# Reading an antibody interface on a bacterial carrier domain

The target is a bacterial carrier domain-containing protein. Carrier domains are small helical proteins that shuttle intermediates between enzymes on a flexible prosthetic arm. The binder is an antibody Fv, a heavy and a light variable domain. Every structure and every outcome below comes from a structure prediction model; nothing here has been tested in an assay.

Target sequence: MEEKLKEIMAEIFGVKREEINDDSGMNNMEAWDSLSHLQLIAMIEERFGISIDTDNLMKMTSFGDIKKILESQNVKN

Starting design: VH: QVQLQESGPGLVKPSETLSVTCTVSGGSISSGGDYWGWIRQPPGKGLEWIGSISYSGRTLYNPSLKSRVTISVDTSKNQFSLKLSSVTAADTAVYYCARLEGAYDDDSPLDIAHLFAHWGQGTLVTVSS VL: DIQMTQSPSTLSASVGDSVTITCRASQSVYKFLAWYQQKPGKAPKLLIYKADTLQSGVPSRFSGSGSGTEFTLTISSLQPDDFATYYCQQVFGSSITFGQGTKLEIK

Folding the sequences together gives this model.
Amino acid sequence: MEEKLKEIMAEIFGVKREEINDDSGMNNMEAWDSLSHLQLIAMIEERFGISIDTDNLMKMTSFGDIKKILESQNVKN
Amino acid sequence: QVQLQESGPGLVKPSETLSVTCTVSGGSISSGGDYWGWIRQPPGKGLEWIGSISYSGRTLYNPSLKSRVTISVDTSKNQFSLKLSSVTAADTAVYYCARLEGAYDDDSPLDIAHLFAHWGQGTLVTVSS
Amino acid sequence: DIQMTQSPSTLSASVGDSVTITCRASQSVYKFLAWYQQKPGKAPKLLIYKADTLQSGVPSRFSGSGSGTEFTLTISSLQPDDFATYYCQQVFGSSITFGQGTKLEIK
Repeated sequence: MEEKLKEIMAEIFGVKREEINDDSGMNNMEAWDSLSHLQLIAMIEERFGISIDTDNLMKMTSFGDIKKILESQNVKN
Repeated sequence: QVQLQESGPGLVKPSETLSVTCTVSGGSISSGGDYWGWIRQPPGKGLEWIGSISYSGRTLYNPSLKSRVTISVDTSKNQFSLKLSSVTAADTAVYYCARLEGAYDDDSPLDIAHLFAHWGQGTLVTVSS
Repeated sequence: DIQMTQSPSTLSASVGDSVTITCRASQSVYKFLAWYQQKPGKAPKLLIYKADTLQSGVPSRFSGSGSGTEFTLTISSLQPDDFATYYCQQVFGSSITFGQGTKLEIK
């Protein structure tokens, strides 16, 4: 799960996987804007084969927060 | 008021590269939070998004065109450009540039507005021998 | 890739009628959907964004609704200026896609 999520974020934001940590978020990543946020969520849904609860979309604003939300929805690995 | 105007050759031969430039006036490409997009419309047909670019050069491309598309920005000229390689008759279309406006509210990402509110008038590019 | 399907493809109506145009997404786009109006030889004009929010300057006879996979554009009390082609557009997926269009013709 964690490595797959980093791959998605690296692809969407144009950064190296090594640069992504739990604090990486909309408030400190220039490439993470409103449009790329939606693209990120869509790619997570596609690559993990899941549907994210609408309430959780508003909370998925950092790598750490996304990990917690995916774990709460029982995403493997 | 932001205004966009396309310029390009009008006629391109098959297998060559189609090139169109969008000049932005009444505002700056360097302003953050916006993307600058290319959309095309073959005569009598629907709209197809080609791709978009931010002021910093970050691109998003339509996957079906990605191998042939390059979008670039020149902030010093307040312009962004489209190059589409290896064209065929299927690439004949009106090419529009447009501003993809984004807004972000830290309290509610679902209130983000993602819309093409400002469009150029379009320029027809015909691919013909 | 999220496919957007509009229905009907062509709609005939009279001035004063109310009409509804439907847009269906192949997967949920939540509320990240916009509606555009286009007249021949002109660029599209934004009408509605976030499924139901009216763009500034657009008459209140236009309204949108829906979320997830099913969306509608309703035009009440049609005016002569409303006869045009209408497109829906999603901006949620990894690419931006438009519906194929609905032509609204005068009866």

Binder residues carry the prefix H: (heavy chain) or L: (light chain), and target residues carry none. Numbering simply runs along each chain as shown, so it does not match the standard antibody schemes.

In the starting design, the antibody sits on the target helix that begins near Ser34 and runs past Glu45, and it reaches the loops and the helix on either side. From the heavy chain, H:Tyr35 hydrogen-bonds to Asp33 and rests on Leu35, H:Tyr55 hydrogen-bonds to Glu30, and the side chain of H:Arg58 hydrogen-bonds to the backbone of Ile12. H:Leu60 and H:Leu100 also touch Leu35. Further along the third heavy loop, CDR-H3, H:Tyr104, H:Ile112 and H:His114 gather around Ser34, while H:Leu110 reaches Leu57 and Met58.

The light chain covers the other end. L:Tyr30 hydrogen-bonds to Glu45 and to the backbone of Ile52, and packs against Leu57. L:Phe32 and L:Phe92 cover Leu38, with L:Phe92 extending to Ile41 and Ala42. The backbone of L:Ser94 hydrogen-bonds to Gln39.

Each design below is compared with the working design, the best one so far. A substitution is carried forward only when its design is predicted to be better.

## L:Phe92→Trp

This substitution in the third light loop, CDR-L3, is predicted to be harmful, and the working design stays as it is. L:Phe92 packs against target Leu38, Ile41 and Ala42, a greasy stretch of helix. Tryptophan is also aromatic and greasy, but it is larger. The model does not place the variant with confidence, so its new contacts cannot be read. Extra bulk in a filled space is a possible reason, no more.

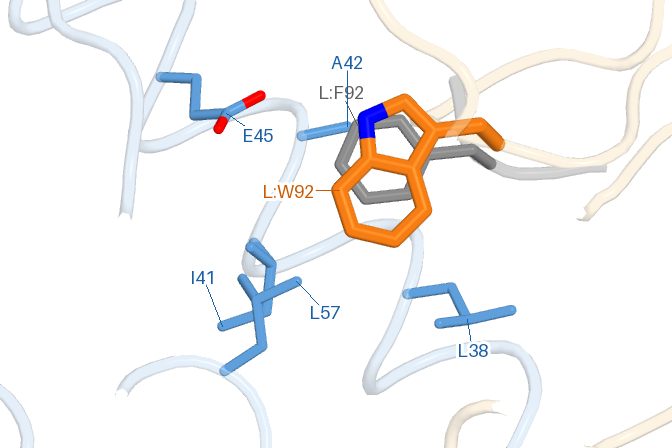
L:Phe92→Trp in gray (old) and orange (new), with target residues Leu38, Ile41, Ala42, Glu45 and Leu57 in blue. These views use one predicted model apiece and draw its polar contacts as dashes; only those that persist from model to model count as bonds in the text.

## H:Tyr104→Met + L:Phe32→Leu

Together, these two substitutions underperform the working design in silico, and neither is kept. H:Tyr104, in CDR-H3, packs on target Ser34; L:Phe32, in the first light loop, CDR-L1, packs on target Leu38. Both changes swap an aromatic ring for a flexible aliphatic chain. The predicted pose is too uncertain to show what replaces the old contacts, and the pairing hides which change costs more.

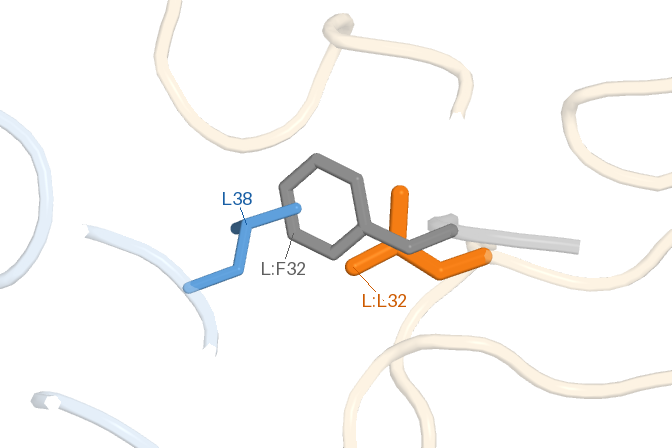
L:Phe32→Leu beside target residue Leu38.

## H:Tyr104→Ile + L:Gly93→Ser

This design is a poorer predicted binder than the working design, which remains unchanged. H:Tyr104 again gives up its ring, this time for a branched aliphatic side chain, next to target Ser34. L:Gly93, in CDR-L3, makes only marginal contact with target Gln39 and Ala42, and serine adds a small polar group there. Once more the model offers no reliable pose, so the result cannot be traced to one substitution or to a particular lost contact.

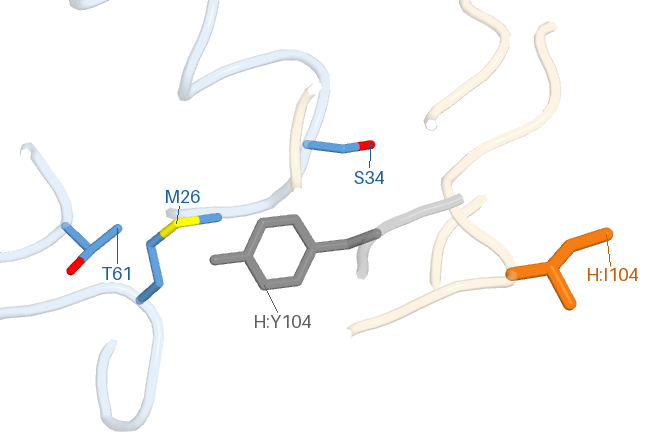
H:Tyr104→Ile, with the variant laid onto the earlier design's pose, near target residues Met26, Ser34 and Thr61.

## H:Leu110→Gln

The calculation finds this substitution harmless: the design ranks about level with the working design, and it is not carried forward. H:Leu110 sits in CDR-H3 and packs on target Leu57 and Met58. The polar glutamine keeps only slight contact with Thr54 and Met58. Since losing most of this greasy contact changes so little, the leucine probably contributes little to predicted binding.

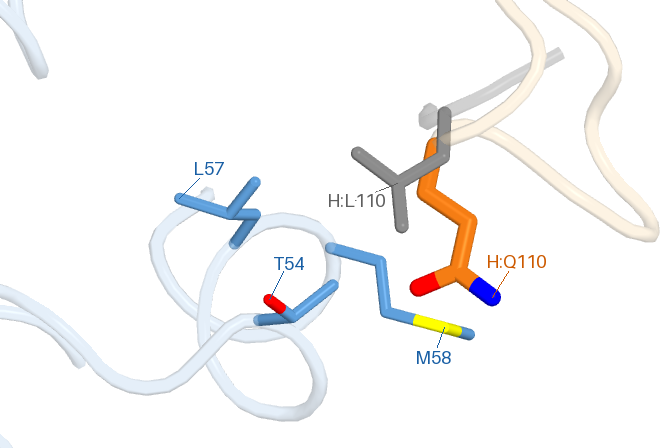
H:Leu110→Gln near target residues Thr54, Leu57 and Met58.

## H:Leu110→Ser

Serine at the same position also makes no real difference in the prediction, and the working design keeps its leucine. The shorter side chain no longer touches the target in any lasting way, so the packing on Leu57 and Met58 is gone. Together with the glutamine design, this suggests that position 110 lies at a tolerant edge of the interface, where a small or polar residue is acceptable but brings no gain.

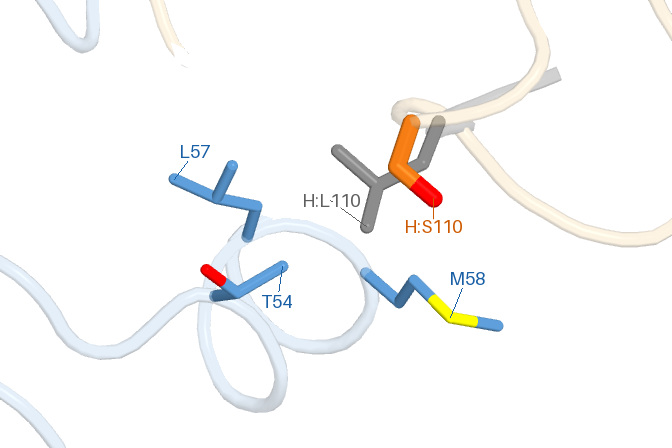
H:Leu110→Ser near target residues Thr54, Leu57 and Met58.

## L:Ser94→Leu

This substitution is predicted to be helpful, and it is carried forward into the working design. L:Ser94, in CDR-L3, holds target Gln39 through a backbone hydrogen bond, while its small side chain adds no notable packing. Leucine keeps that backbone bond, which does not depend on the side chain, and also packs on Gln39 and Met43. The likely benefit is added greasy contact, particularly with Met43, at no cost to the existing bond.

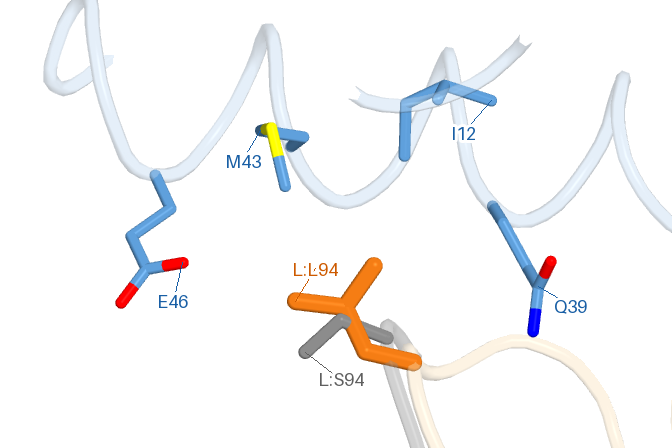
L:Ser94→Leu near target residues Ile12, Gln39, Met43 and Glu46.

## H:Leu110→Tyr + H:His114→Tyr

Two tyrosines in CDR-H3 make a poorer predicted binder, and both are left out. In the current working design, H:Leu110 packs on target Met26, Met58 and Thr61, and H:Tyr110 touches the same three residues. H:His114 hydrogen-bonds to Ser34 and packs on Ser34 and Leu35; H:Tyr114 keeps the packing but loses the bond. That loss may contribute, as may the bulk of two added rings, but the pair cannot be separated here.

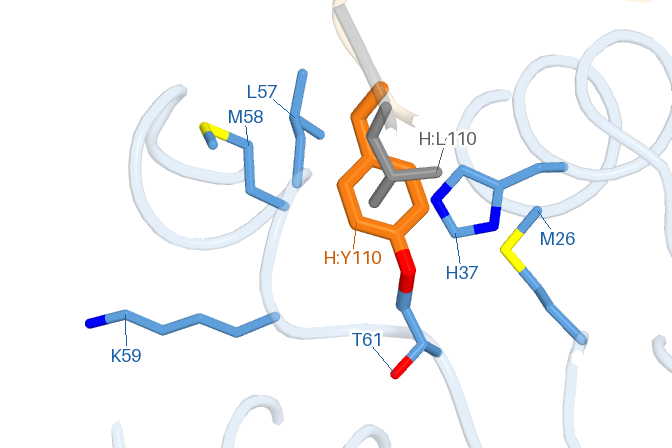
H:Leu110→Tyr near target residues Met26, His37, Leu57, Met58, Lys59 and Thr61.

## H:His114→Leu

On its own, this substitution is predicted to be harmless, and the working design retains its histidine. Leucine cannot form the histidine's hydrogen bond to target Ser34, but it still packs on Ser34 and Leu35 and adds Leu38. Elsewhere, H:Leu110 loses its contact with Thr61. A plausible reading is that the new greasy contact roughly offsets the lost bond. It also means that losing this bond is not enough, by itself, to make a design worse.

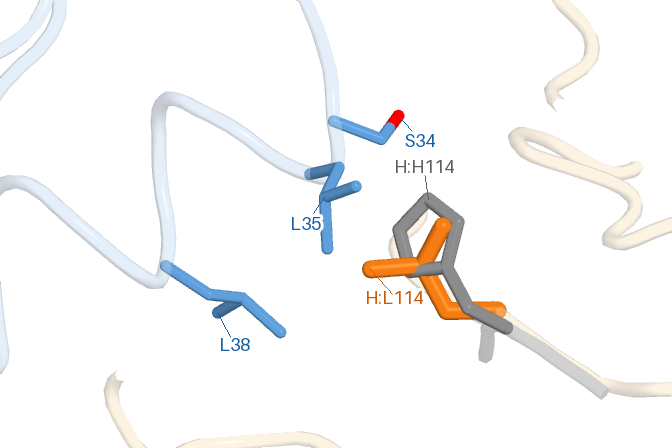
H:His114→Leu near target residues Ser34, Leu35 and Leu38.

## H:His114→Leu + H:Leu115→Tyr

With tyrosine added next door, the same leucine belongs to a design that outperforms the working design in silico, and both substitutions are carried forward. H:Leu114 packs on target Ser34 and Leu35, again without the histidine's hydrogen bond. Neither H:Leu115 nor H:Tyr115 has steady contact with the target. L:Leu94, some distance away, gains Ala42.

Because H:His114→Leu alone is about neutral, the tyrosine, or its combination with the leucine, seems to matter. The contacts do not show how.

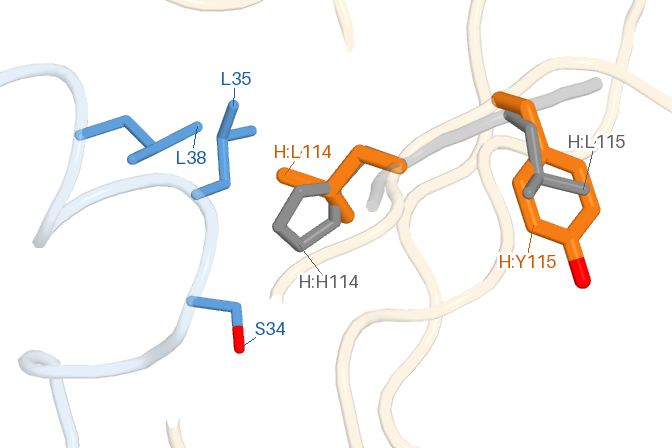
H:His114→Leu and H:Leu115→Tyr, with target residues Ser34, Leu35 and Leu38.

## L:Leu94→Gln

The calculation disfavors this design, so the leucine gained earlier stays. L:Leu94 packs on target Gln39, Ala42 and Met43 and holds Gln39 by its backbone. Glutamine preserves the backbone bond but packs only on Met43. This complements the serine-to-leucine result: the backbone bond is present with all three residues, so the difference probably lies in the side chain, where greasy leucine suits the surface better than a polar group.

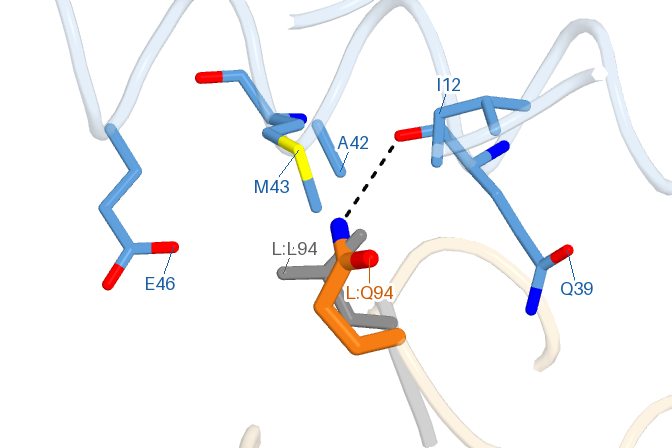
L:Leu94→Gln near target residues Ile12, Gln39, Ala42, Met43 and Glu46.

## H:Ala103→Val

Small as it is, this change is predicted to be harmful, and alanine remains. H:Ala103 lies in CDR-H3 and has no steady contact with the target; nor does H:Val103. The interface therefore offers no explanation. A bulkier side chain might affect the loop itself, but the contacts neither support nor exclude that.

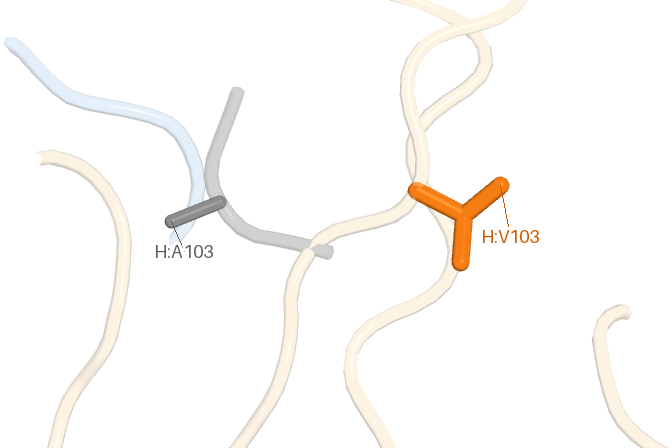
H:Ala103→Val, with the old binder laid onto the new pose and no target residue close enough to be drawn.

## L:Tyr30→Asn

This substitution in CDR-L1 makes a far poorer predicted binder, and the tyrosine stays. L:Tyr30 hydrogen-bonds to target Glu45 and to the backbone of Ile52, and packs on Glu45, Thr54 and Leu57. Asparagine, short and without a ring, has a single hydrogen bond to Thr54. A few neighbors gain contacts: H:Leu114 with Leu38, L:Phe32 with Leu57 and L:Phe92 with Glu45. They evidently do not make up for the lost tyrosine contacts.

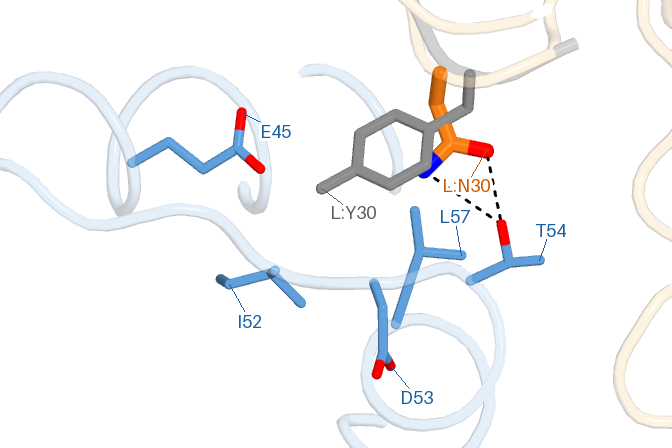
L:Tyr30→Asn near target residues Glu45, Ile52, Asp53, Thr54 and Leu57.

## H:Leu60→Pro

Proline here is favored by the calculation, and it joins the working design. H:Leu60, in the second heavy loop, CDR-H2, packs on target Leu35 and Gln39, whereas H:Pro60 only grazes them. The gains come from its neighbors: H:Ser56 now packs on Glu30, and H:Arg58 packs on Ser36 and hydrogen-bonds to Gln39. Perhaps these contacts outweigh the lost leucine packing, although the prediction does not show that proline causes them.

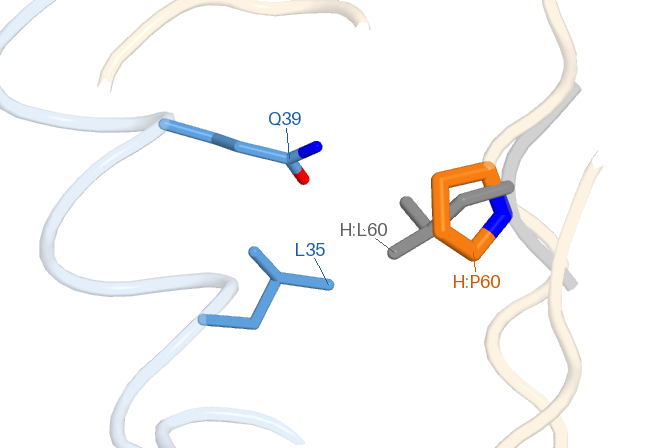
H:Leu60→Pro near target residues Leu35 and Gln39.

## H:Ile112→Ser + L:Val91→Leu

This pair is predicted to be strongly harmful, and neither substitution is kept. H:Ile112, in CDR-H3, packs on target Ser34, His37, Leu38 and Met58; serine retains only a faint contact with Ser34. In CDR-L3, L:Val91 has slight contact with Leu35 and Leu38, and L:Leu91 packs on Leu35. H:Pro109 also gains packing on Met26 and a backbone hydrogen bond to Ser34. The lost isoleucine packing is the most visible deficit, but the light-chain change may share the blame.

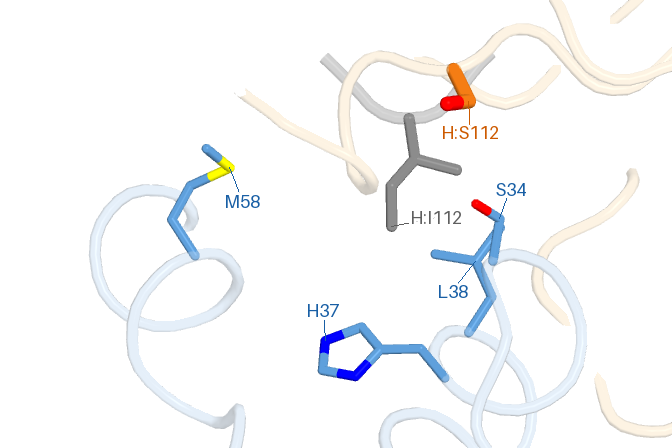
H:Ile112→Ser near target residues Ser34, His37, Leu38 and Met58.

## H:Arg58→Tyr

Replacing this CDR-H2 arginine gives a much poorer predicted binder, so it remains in place. The side chain of H:Arg58 hydrogen-bonds to the backbone of target Ile12 and to Gln39, and packs on Ser36. Tyrosine keeps a bond to Gln39 and packs on Ile12, Ser36 and Gln39, but the bond to the Ile12 backbone disappears. L:Gly93 gains a backbone hydrogen bond to Gln39. The lost polar anchor may explain the drop, since packing is not what is missing.

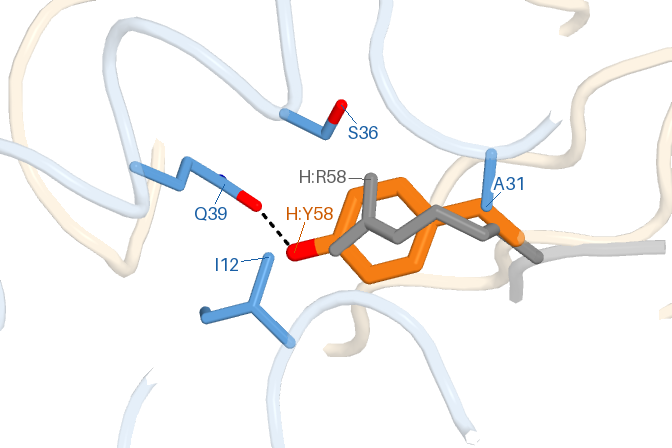
H:Arg58→Tyr near target residues Ile12, Ala31, Ser36 and Gln39.

## H:Gly102→Glu + L:Phe32→Arg

The combination falls far below the working design in the prediction, and both changes are dropped. In CDR-H3, H:Gly102 has only faint contact with target Ser34, while H:Glu102 hydrogen-bonds to it. L:Arg32 still packs on Leu38, as L:Phe32 does, but H:Leu114 loses its own contact with Leu38. Placing a charge against greasy Leu38 is a plausible problem, yet the added glutamate could also contribute.

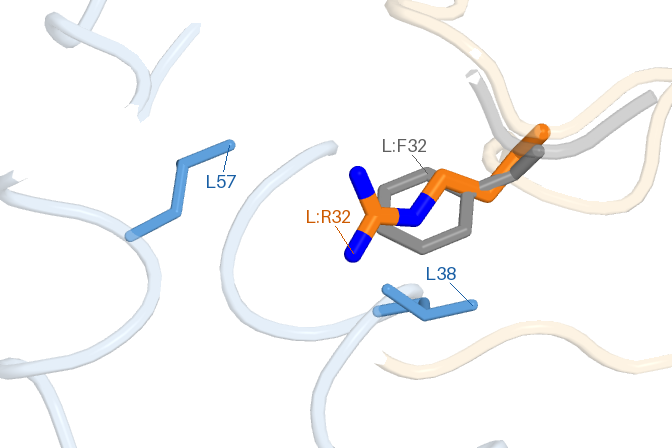
L:Phe32→Arg near target residues Leu38 and Leu57.

## L:Tyr30→Gly

Glycine at this position is predicted to be severely harmful, and the tyrosine stays. With no side chain, L:Gly30 has no steady contact with the target. The hydrogen bonds to Glu45 and the Ile52 backbone vanish, along with the packing on Glu45 and Leu57. Like the asparagine design, this one suggests that the site needs the large, ringed side chain with its polar group.

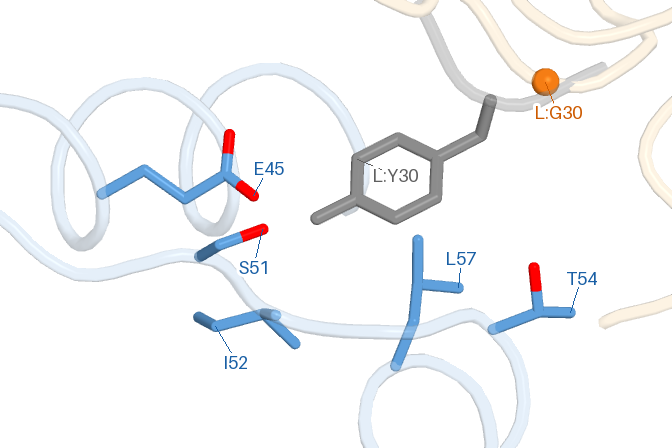
L:Tyr30→Gly near target residues Glu45, Ser51, Ile52, Thr54 and Leu57.

## L:Phe32→Met

Tested alone, methionine makes a far poorer predicted binder than phenylalanine and is not adopted. L:Met32 still packs on target Leu38, so the direct contact survives. Around it, however, H:Ile112 loses Ser34, H:Leu114 loses Leu38 and L:Tyr30 loses its packing on Glu45. Greasiness alone seems insufficient here; the aromatic ring may be what matters.

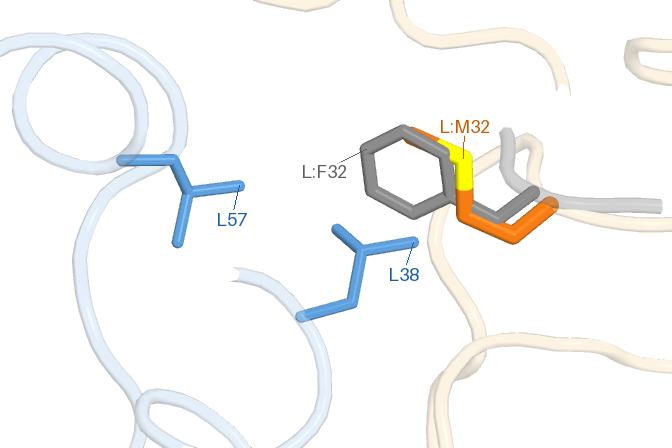
L:Phe32→Met near target residues Leu38 and Leu57.

## The final design

The best design overall is the working design reached with H:Leu60→Pro. It also carries L:Ser94→Leu, H:His114→Leu and H:Leu115→Tyr. Its predicted improvement over the starting design is large, and the model is confident in its interface.

Final design: VH: QVQLQESGPGLVKPSETLSVTCTVSGGSISSGGDYWGWIRQPPGKGLEWIGSISYSGRTPYNPSLKSRVTISVDTSKNQFSLKLSSVTAADTAVYYCARLEGAYDDDSPLDIALYFAHWGQGTLVTVSS VL: DIQMTQSPSTLSASVGDSVTITCRASQSVYKFLAWYQQKPGKAPKLLIYKADTLQSGVPSRFSGSGSGTEFTLTISSLQPDDFATYYCQQVFGLSITFGQGTKLEIK

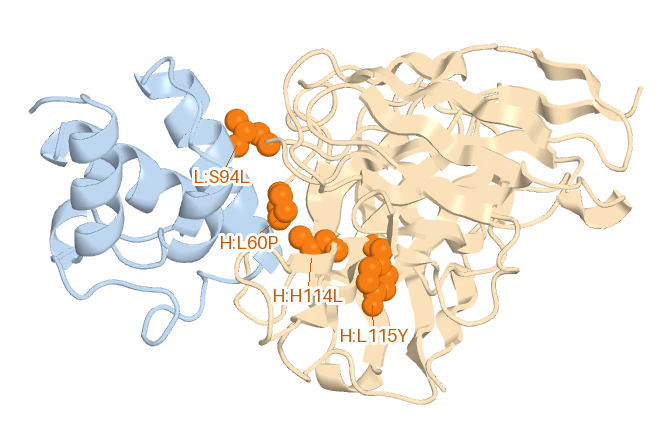
The whole final complex, with the target in pale blue, the binder in pale orange and the side chains that differ from the start as orange spheres.

## What this target wants from a binder

The predictions favor a greasy, partly aromatic surface over the target helix around Leu35, Leu38, Ala42 and Met43, held at its edges by a few polar anchors. L:Tyr30 is the clearest anchor: it joins a ring to hydrogen bonds at Glu45 and Ile52, and both smaller replacements are strongly disfavored. H:Arg58 is the other, and tyrosine does not replace its bond to the Ile12 backbone.

Over Leu38, phenylalanine is favored at L:32. Methionine alone is much worse there, and the leucine and arginine designs, each with a second change, also rank lower. L:Phe92 is better left than enlarged to tryptophan. At L:94, leucine is preferred to both serine and glutamine. H:Ile112 probably needs to stay greasy, though its only test came with another change. H:Tyr104 also looks worth keeping, with the same caution.

Some positions teach restraint. H:110 tolerates glutamine or serine without gaining from either. Leucine at H:114 is neutral alone but helpful alongside H:Tyr115, and proline at H:60 is favored despite its weaker direct contact. H:Ala103 is best left small, for reasons the contacts do not reveal.

What to avoid, then, is trimming or removing the ring at L:30, trading the ring at L:32 for a flexible chain, and giving up the arginine at H:58. A surviving contact is not proof of a sound substitution: L:Met32 still touches Leu38, and its design is still predicted to be far worse.